The target is a DUF1934 domain-containing protein from Youngiibacter.

Target sequence: MGKATIYIINKKPDEEPIEVVYKGSYSEGKEHSVVEYDESDLTGMEGIRTRINIYPDHMEIVRTGNLNARLKFKEGYIDSILYKMQYGTIAMEVSTEKLDIRKVENGYDILVRYDLEVKGDYKDKNDMSIRIVKS

Starting nanobody, numbered sequentially along its chain: QVQLQESGGGLVQPGGSLRLSCAASGSLLFVNTMGWYRQAPGKQREQVATITNDGSTNYADSVKGRFTISRDNAKNTVYLQMNSLKPEDTAVYYCNARMQLGGPFSVNSWGQGTQVTVSS

Predicted structure:
């Protein structure tokens, strides 16, 4: 299990990008790679551990602890998910329009274009980049 | 999930004032930030003002010193006091509530909008 830095930028239309940086762990398995990190109290997300499972054609973001959720990103895929928190659950759909997973010399560069929708309400469009740099 | 109801829009002369209200209901526990956005005909929706649960505010440069966002937590209501109104402030004003989903993830909930028209 090695160390990694995880850089995530998420952009919604007409909004400033949100950039988050994590220190975490990295491991490479037979069928997929795993990145894990603790969420920061800087965003009010203390007590949550995040795991990113990276496959050749899709990825999963799994959150456990004070918030529990599993998001699957695969090009052309619509994922119906439950975001479970101590005081309630939010039902959502994550639609992946584009996904580019590129293994690079020292980690990964991942680009995701996805829509986030709550109960068939307004869809939020998102462009997300995830850069994983092995230490 | 979160329901937002705006009120207080209308027709006003340049230099006048209006106060917008946004009543929020539903699953508010996860809402971190509320705010006002506006959209004029043929333009993209733009941020006007936001306020966080801890009271931190942010304003677009075009409204600084003229608009004030405030919140009444007991009523789950957010206000936008608009003073010294100009014709360029004419737009549909939308209330927004943002739910934080951890790290980069968030979801916006929007009201139906209230029309503000500033004309001489």
């Amino acid at each position: 299990m090695g160390k990694a830095t995880i850089y995530i930028i998420n952009k919604k239309p007409d909004e400033e990008p949100i950039e988050v940086v994590y220190k975490g762990s990295y491991s490479e398995g037979k069928e997929h790679s795993v990145v894990e990190y603790d969420e920061s109290d800087l965003t009010g997300m203390e007590g949550i551990r995040t795991r990113i499972n990276i496959y050749p054609d899709h990825m999963e973001i799994v959150r456990t602890g004070n918030l529990n959720a599993r998001l699957k990103f695969k090009e052309g895929y619509i994922d119906s998910i439950l975001y479970k928190m101590q005081y309630g659950t939010i039902a959502m759909e994550v639609s992946t329009e584009k996904l580019d997973i590129r293994k690079v010399e020292n980690g990964y560069d991942i680009l995701v274009r996805y829509d986030l929708e709550v109960k068939g309400d307004y869809k939020d469009k998102n462009d997300m980049s995830i850069r994983i740099v092995k230490s | 999930q979160v329901q937002l109801q705006e009120s207080g829009g209308g027709l006003v002369q340049p230099g006048g004032s209006l106060r917008l209200s946004c009543a929020a209901s539903g699953s508010l526990l996860f809402v971190n930030t509320m705010g006002w956005y506006r959209q004029a005909p043929g333009k993209q929706r733009e941020q006007v003002a936001t306020i966080t649960n801890d009271g931190s505010t942010n304003y677009a440069d075009s409204v600084k010193g003229r608009f004030t966002i405030s919140r009444d937590n007991a009523k789950n209501t957010v206000y936008l006091q608009m003073n010294s109104l100009k014709p360029e402030d004419t737009a549909v004003y939308y209330c927004n509530a943002r739910m934080q989903l951890g790290g980069p993830f968030s979801v916006n909930s929007w009201g139906q909008g209230t029309q503000v028209t500033v004309s001489s």

All structures here are model-generated, and the effects on binding are predicted from them rather than measured.

The binder's V107 rests against target L116 and V118. What does V to K at position 107 do?

Result: The predicted loss is large, and no reliable binding pose emerges. These hydrophobic target residues probably cannot accommodate a charged lysine. The starting design remains the running best.

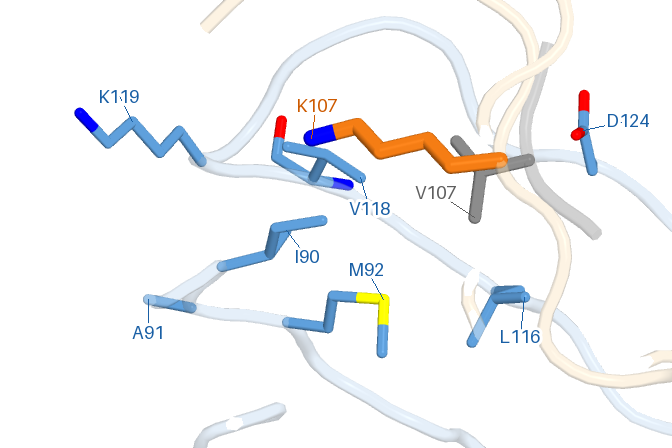
V to K at position 107, overlaid on the earlier pose near target L116 and V118, with the old side chain gray, the new one orange and target residues blue. Throughout, dashed lines are the polar contacts of just the one model drawn; a bond that most other predictions lack is treated as absent in the text.

The binder's F105 sits among target I61, R63, L71, F73, Y114 and M128. How does F to M at position 105 fare?

Result: The modelled interface improves, and the mutation is carried forward. Methionine keeps target L71, F73 and Y114. Binder G103 gains backbone hydrogen bonds to target Y22 and E39, and binder L101 reaches target L116, though binder V107 leaves target V118. A flexible side chain may let this loop, CDR3, settle better.

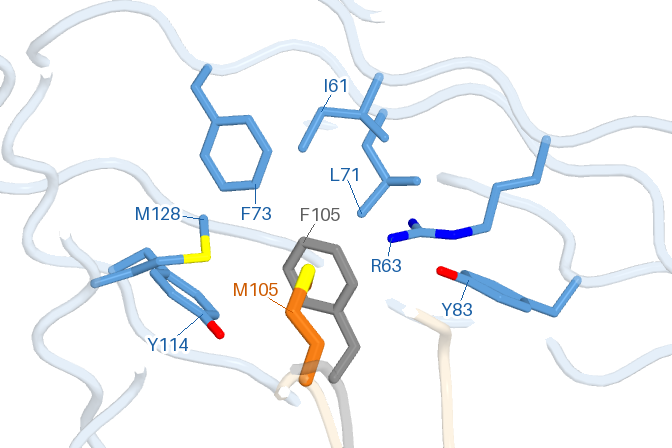
F to M at position 105, among target L71, F73 and Y114.

Binder N32 grazes target G44, Q100 meets target T43, and P104 lies on target I8, N10, I18 and V20. What follows from N to R at position 32, Q to G at position 100 and P to T at position 104?

Result: The variant underperforms in silico. Arginine hydrogen-bonds to the target's L42 backbone and threonine keeps proline's partners, but glycine gives up T43, and binder G103 loses target Y22. The loop may loosen, though no single mutation can be blamed.

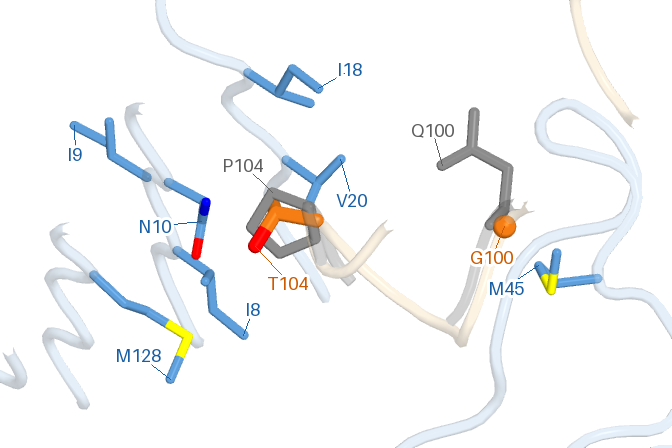
P to T at position 104 and Q to G at position 100, near target I8, I18 and M45.

Binder L101 contacts target Y83, M92 and L116, and its backbone hydrogen-bonds to target R63 and Y83. What about L to F at position 101?

Result: The modelled interaction gets weaker. The backbone bonds persist, while the ring trades target L116 for I90. Leucine's shape probably suits this space better.

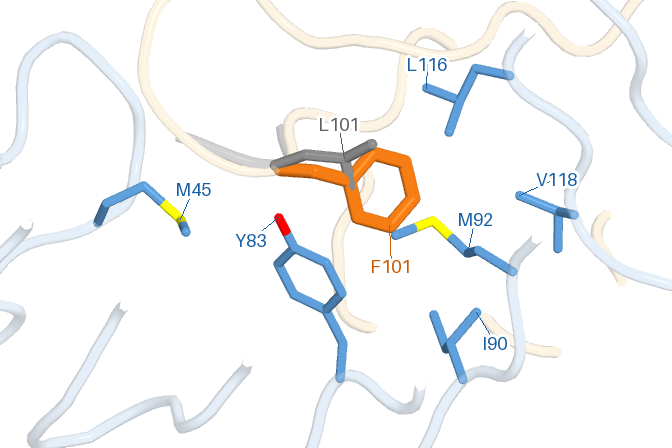
L to F at position 101, beside target Y83, I90 and M92.

In the binder's CDR1 loop, L29 leans on target Y87. What is the effect of L to I at position 29?

Result: Predicted binding is about unchanged, so leucine stays. Isoleucine also meets Y87, apparently doing the same job.

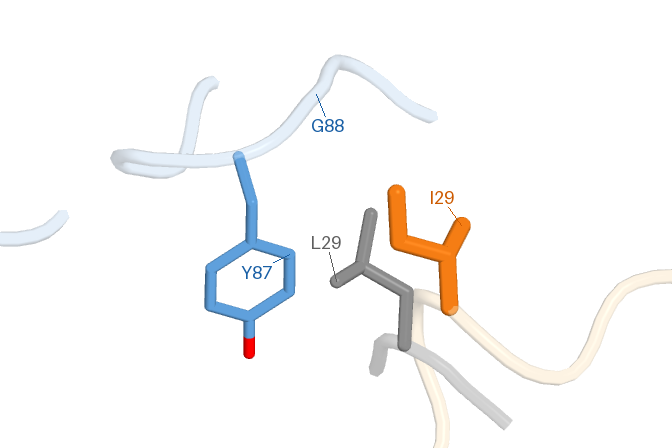
L to I at position 29, beside target Y87 and G88.

Binder D54 lies near the like-charged target D41, the S106 backbone bonds to target K12, and V107 touches target Y122. How do D to N at position 54, S to I at position 106 and V to I at position 107 perform together?

Result: They are computed to be roughly neutral and are not kept. Asparagine has no stable partner, binder I106 adds packing against target K12 and I18, and binder I107 adds target L116. The contacts do not explain why no benefit follows.

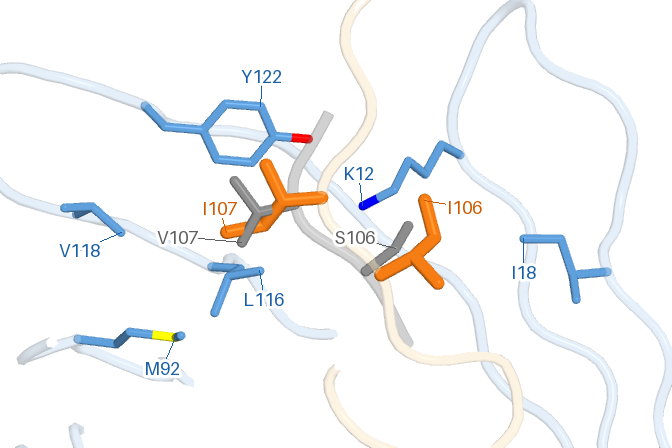
S to I at position 106 and V to I at position 107, near target K12, I18, L116 and Y122.

With binder L29 still against target Y87, what does L to K at position 29 do?

Result: The modelled interface holds about level, and the running best stands. Lysine also lies against Y87, suggesting a position exposed enough to tolerate charge.

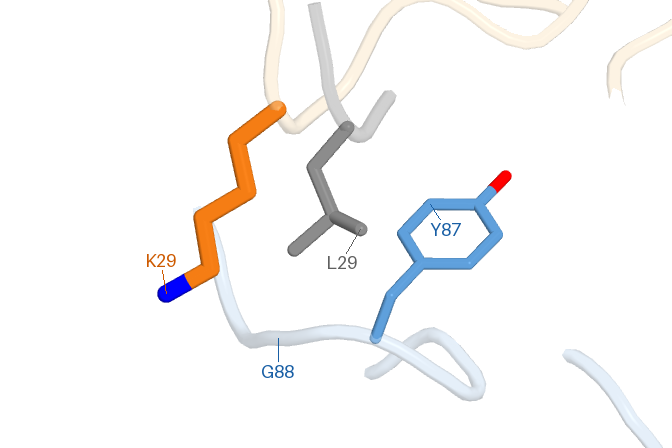
L to K at position 29, next to target Y87 and G88.

Binder D54 neighbors target D41, L101 nestles against target Y83, M92 and L116, and the G103 backbone bonds to target Y22 and E39. What comes of D to N at position 54, L to E at position 101 and G to L at position 103?

Result: The combination is computed to be strongly unfavorable, and the binder cannot be placed with confidence. Burying glutamate or crowding the glycine site could each be responsible.

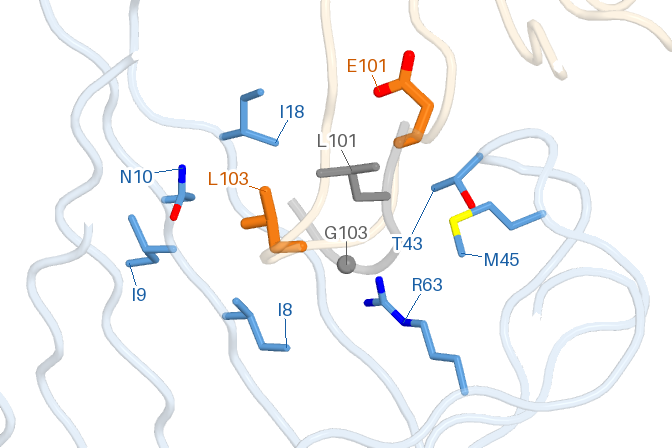
G to L at position 103 and L to E at position 101, near target I8, M45 and R63.

Binder P104 covers target I8, N10, I18 and V20. How does P to E at position 104 compare?

Result: There is no clear predicted gain or loss, and proline stays. Glutamate forms a salt bridge with target R63 but approaches the negative target E39. Binder G102 and G103 lose their bonds to target R63 and Y22, respectively. These effects may cancel.

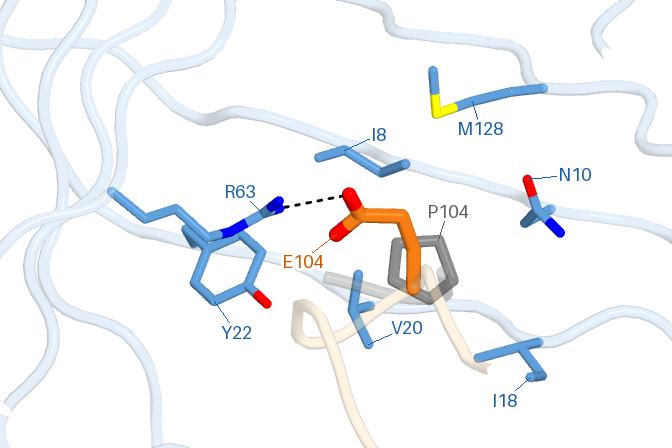
P to E at position 104, among target I8, N10, R63 and M128.

The backbone of binder G102 hydrogen-bonds to target R63. What happens with G to K at position 102?

Result: The modelled interface deteriorates sharply, leaving no trustworthy pose. A long, positive side chain probably fits poorly beside the target's arginine, and the loop may need glycine's backbone freedom.

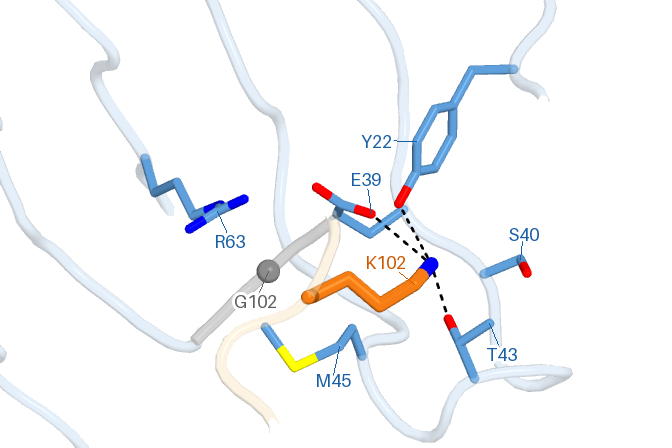
G to K at position 102, near target Y22, E39 and R63.

Binder G102 and S106 bond through their backbones to target R63 and K12, while P104 covers the patch around target I8. What do G to A at position 102, P to I at position 104 and S to F at position 106 yield?

Result: The variant underperforms by a wide margin in silico. Each new side chain finds packing, but binder L101 loses its backbone bonds to target R63 and Y83, and binder G103 loses target Y22. Added bulk may displace the loop, although the mutations' shares are unknown.

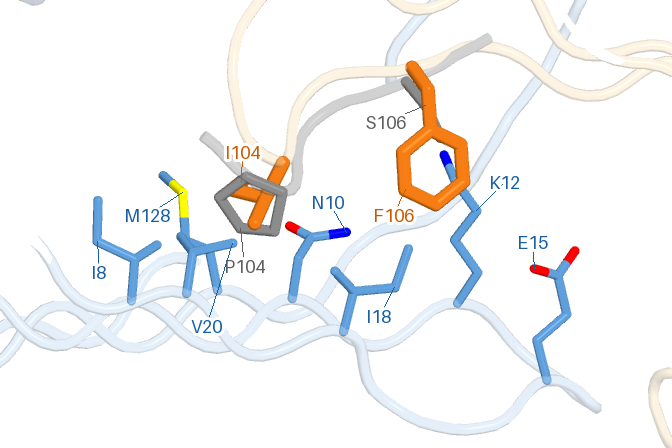
P to I at position 104 and S to F at position 106, near target I8, K12 and I18.

Binder N32 brushes target G44, Q100 touches target T43, and L101 sits against target Y83, M92 and L116. What about N to D at position 32, Q to Y at position 100 and L to G at position 101?

Result: A large predicted loss follows, without a dependable pose. Removing leucine's hydrophobic packing is a plausible cause, but this variant does not isolate it.

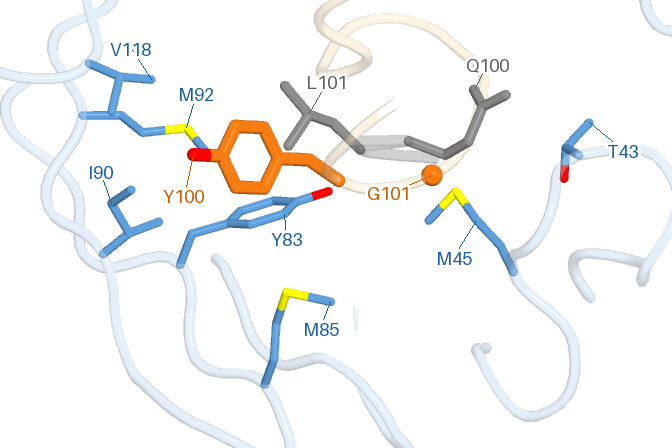
Q to Y at position 100 and L to G at position 101, near target T43, Y83 and M92.

Binder N108 hydrogen-bonds to target E15 and, through its backbone, to target Y122. How does N to D at position 108 fare?

Result: The modelled interaction gets stronger, making this the running best. Aspartate keeps the backbone bond and forms a salt bridge with target K12, which likely outweighs repulsion from target E15 and D124. Binder M99 also gains target M92.

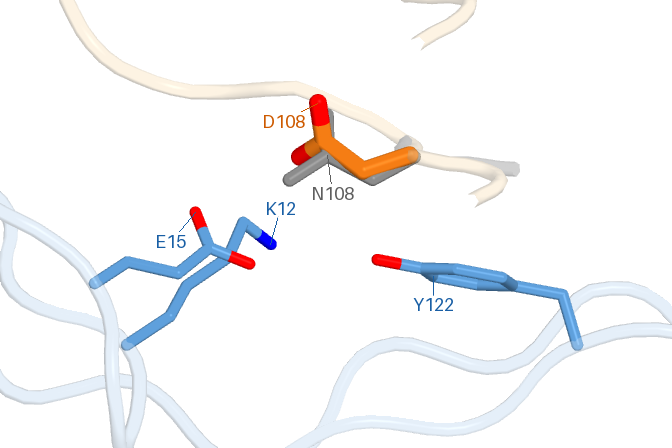
N to D at position 108, beside target K12, E15 and Y122.

Binder L29 touches target Y87, V107 contacts target L116, V118 and Y122, and S109 has no lasting partner. What follows from L to D at position 29, V to I at position 107 and S to Y at position 109?

Result: The variant outperforms the running best in silico, and all three mutations are kept. Tyrosine hydrogen-bonds to target D121 and lies against D121 and Y122, while binder Q1 gains a bond to the target's G120 backbone. Aspartate only skims Y87, and isoleucine retains just Y122. The new contacts may outweigh those lost, but credit belongs to the set.

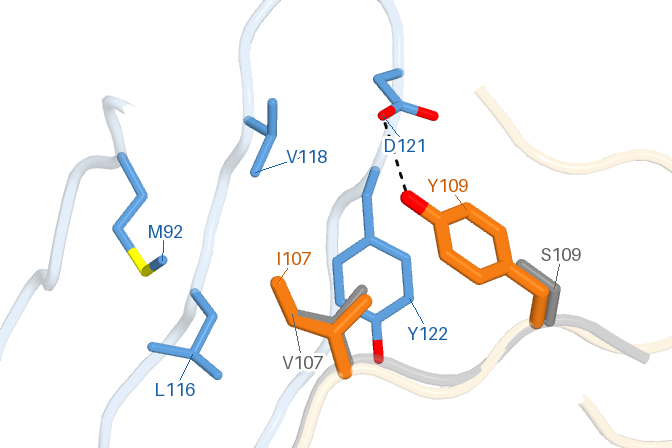
V to I at position 107 and S to Y at position 109, near target D121 and Y122.

Binder R98 grazes target E15 and I18, P104 spans target I8 to N10, I18 and V20, and Y109 engages target D121 and Y122. What do R to Y at position 98, P to R at position 104 and Y to W at position 109 do?

Result: The modelled interaction gets much weaker. Tyrosine finds no stable partner, arginine gains a backbone bond to N10 but leaves I8 and I9, and tryptophan loses the D121 hydrogen bond and most packing. Binder Q1 also loses its hydrogen bonds. Several losses probably add up.

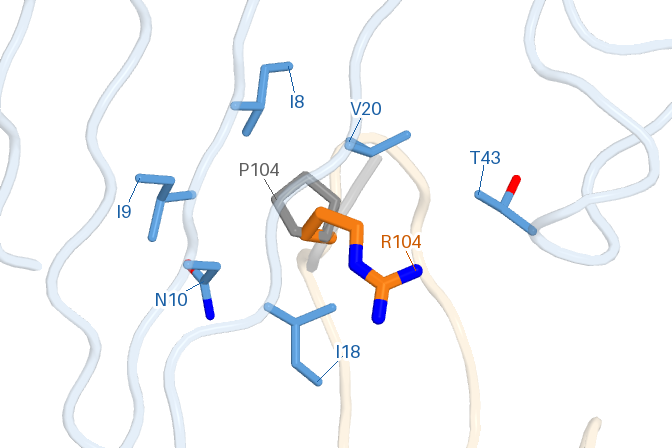
P to R at position 104, near target N10, I18 and V20.

Binder M105 now touches target L71, Y114 and M128. What does M to F at position 105 do in this setting?

Result: It is computed to be unfavorable. The ring reaches target I61 and F73 but leaves Y114, and binder P104 loses target V20. The rigid ring may shift the neighboring loop.

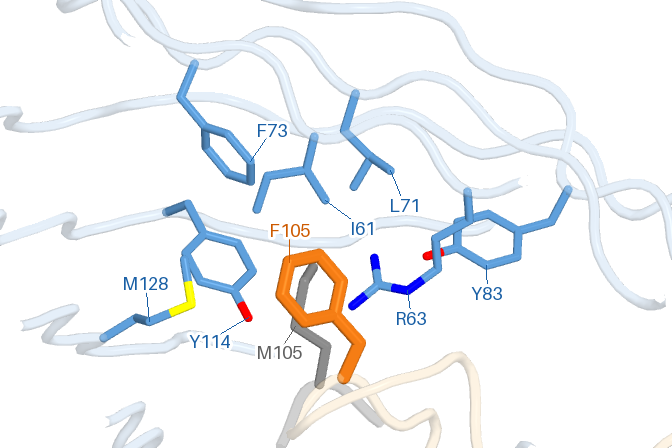
M to F at position 105, among target I61, L71, F73 and M128.

Binder M105 contacts target L71, Y114 and M128, the S106 backbone bonds to target K12, and D108 pairs with that same lysine. How do M to F at position 105, S to G at position 106 and D to N at position 108 compare?

Result: The modelled interface deteriorates. Phenylalanine meets target L71, Y83, Y114 and L116, glycine keeps the backbone bond, and asparagine exchanges the salt bridge for a hydrogen bond to target E15. Undoing two earlier predicted gains probably contributes, while glycine's role is unresolved.

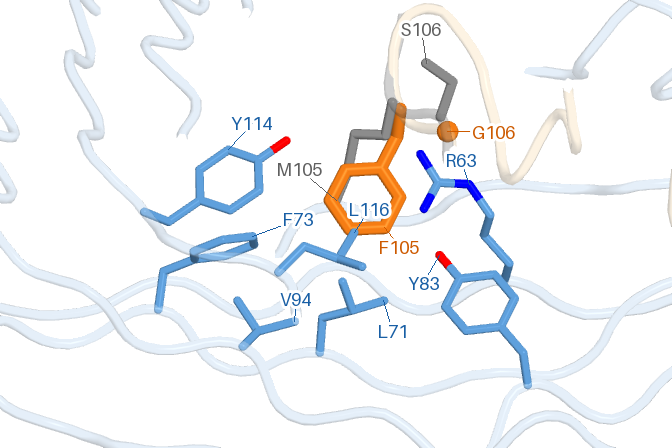
M to F at position 105 and S to G at position 106, near target L71, Y83 and Y114.

Binder F30 covers target M85, Y87, G88 and I90, M99 shares target M85 and I90, and M105 meets target L71, Y114 and M128. What comes of F to G at position 30, M to L at position 99 and M to F at position 105?

Result: Together they give a predicted loss. Leucine keeps methionine's partners and phenylalanine contacts more of its pocket, but glycine holds no contact, and binder P104 again loses target V20. Both the missing CDR1 ring and the ring at 105 may contribute.

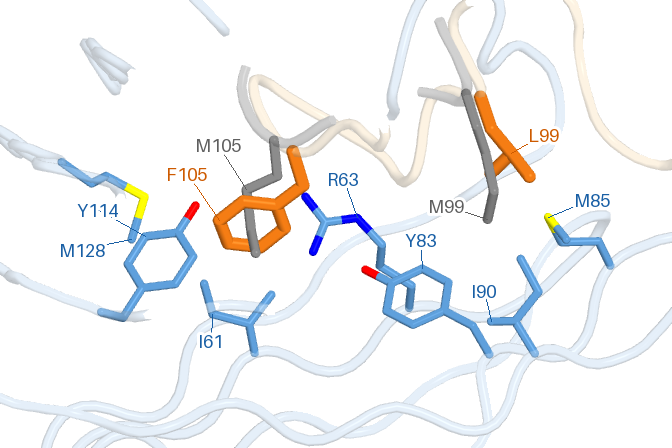
M to F at position 105 and M to L at position 99, near target M85, I90 and Y114.

The overall best design carries L to D at position 29, F to M at position 105, V to I at position 107, N to D at position 108 and S to Y at position 109. It far outperforms the start in silico, with moderate confidence in its predicted interface.

Final sequence: QVQLQESGGGLVQPGGSLRLSCAASGSLDFVNTMGWYRQAPGKQREQVATITNDGSTNYADSVKGRFTISRDNAKNTVYLQMNSLKPEDTAVYYCNARMQLGGPMSIDYWGQGTQVTVSS

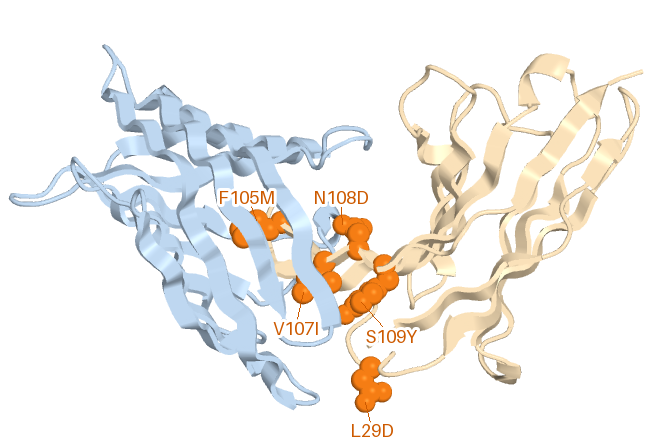
The final complex, with the target pale blue, the binder pale orange and side chains that differ from the start as orange spheres.

Against this target, the predictions favor a binder whose CDR3 combines hydrophobic packing with backbone hydrogen bonds. They prefer leucine at 101, against target Y83 and M92, and methionine at 105, against target L71, Y114 and M128, over phenylalanine at either position. Between these, glycines at 102 and 103 appear to let the backbone reach target R63, Y22 and E39.

Further along the binder, the predictions favor a branched hydrophobic residue at 107 and aspartate at 108, facing target K12. Tyrosine at 109 beside target D121 and phenylalanine at 30 beside target M85 also look useful, though neither is tested alone. Binder position 29 is permissive, and 104 accepts glutamate as well as proline.

The predictions argue against lysine at 102 or 107, and against combinations that replace the leucine at 101 or enlarge the loop's glycines. Extra packing does not appear to make up for lost backbone hydrogen bonds.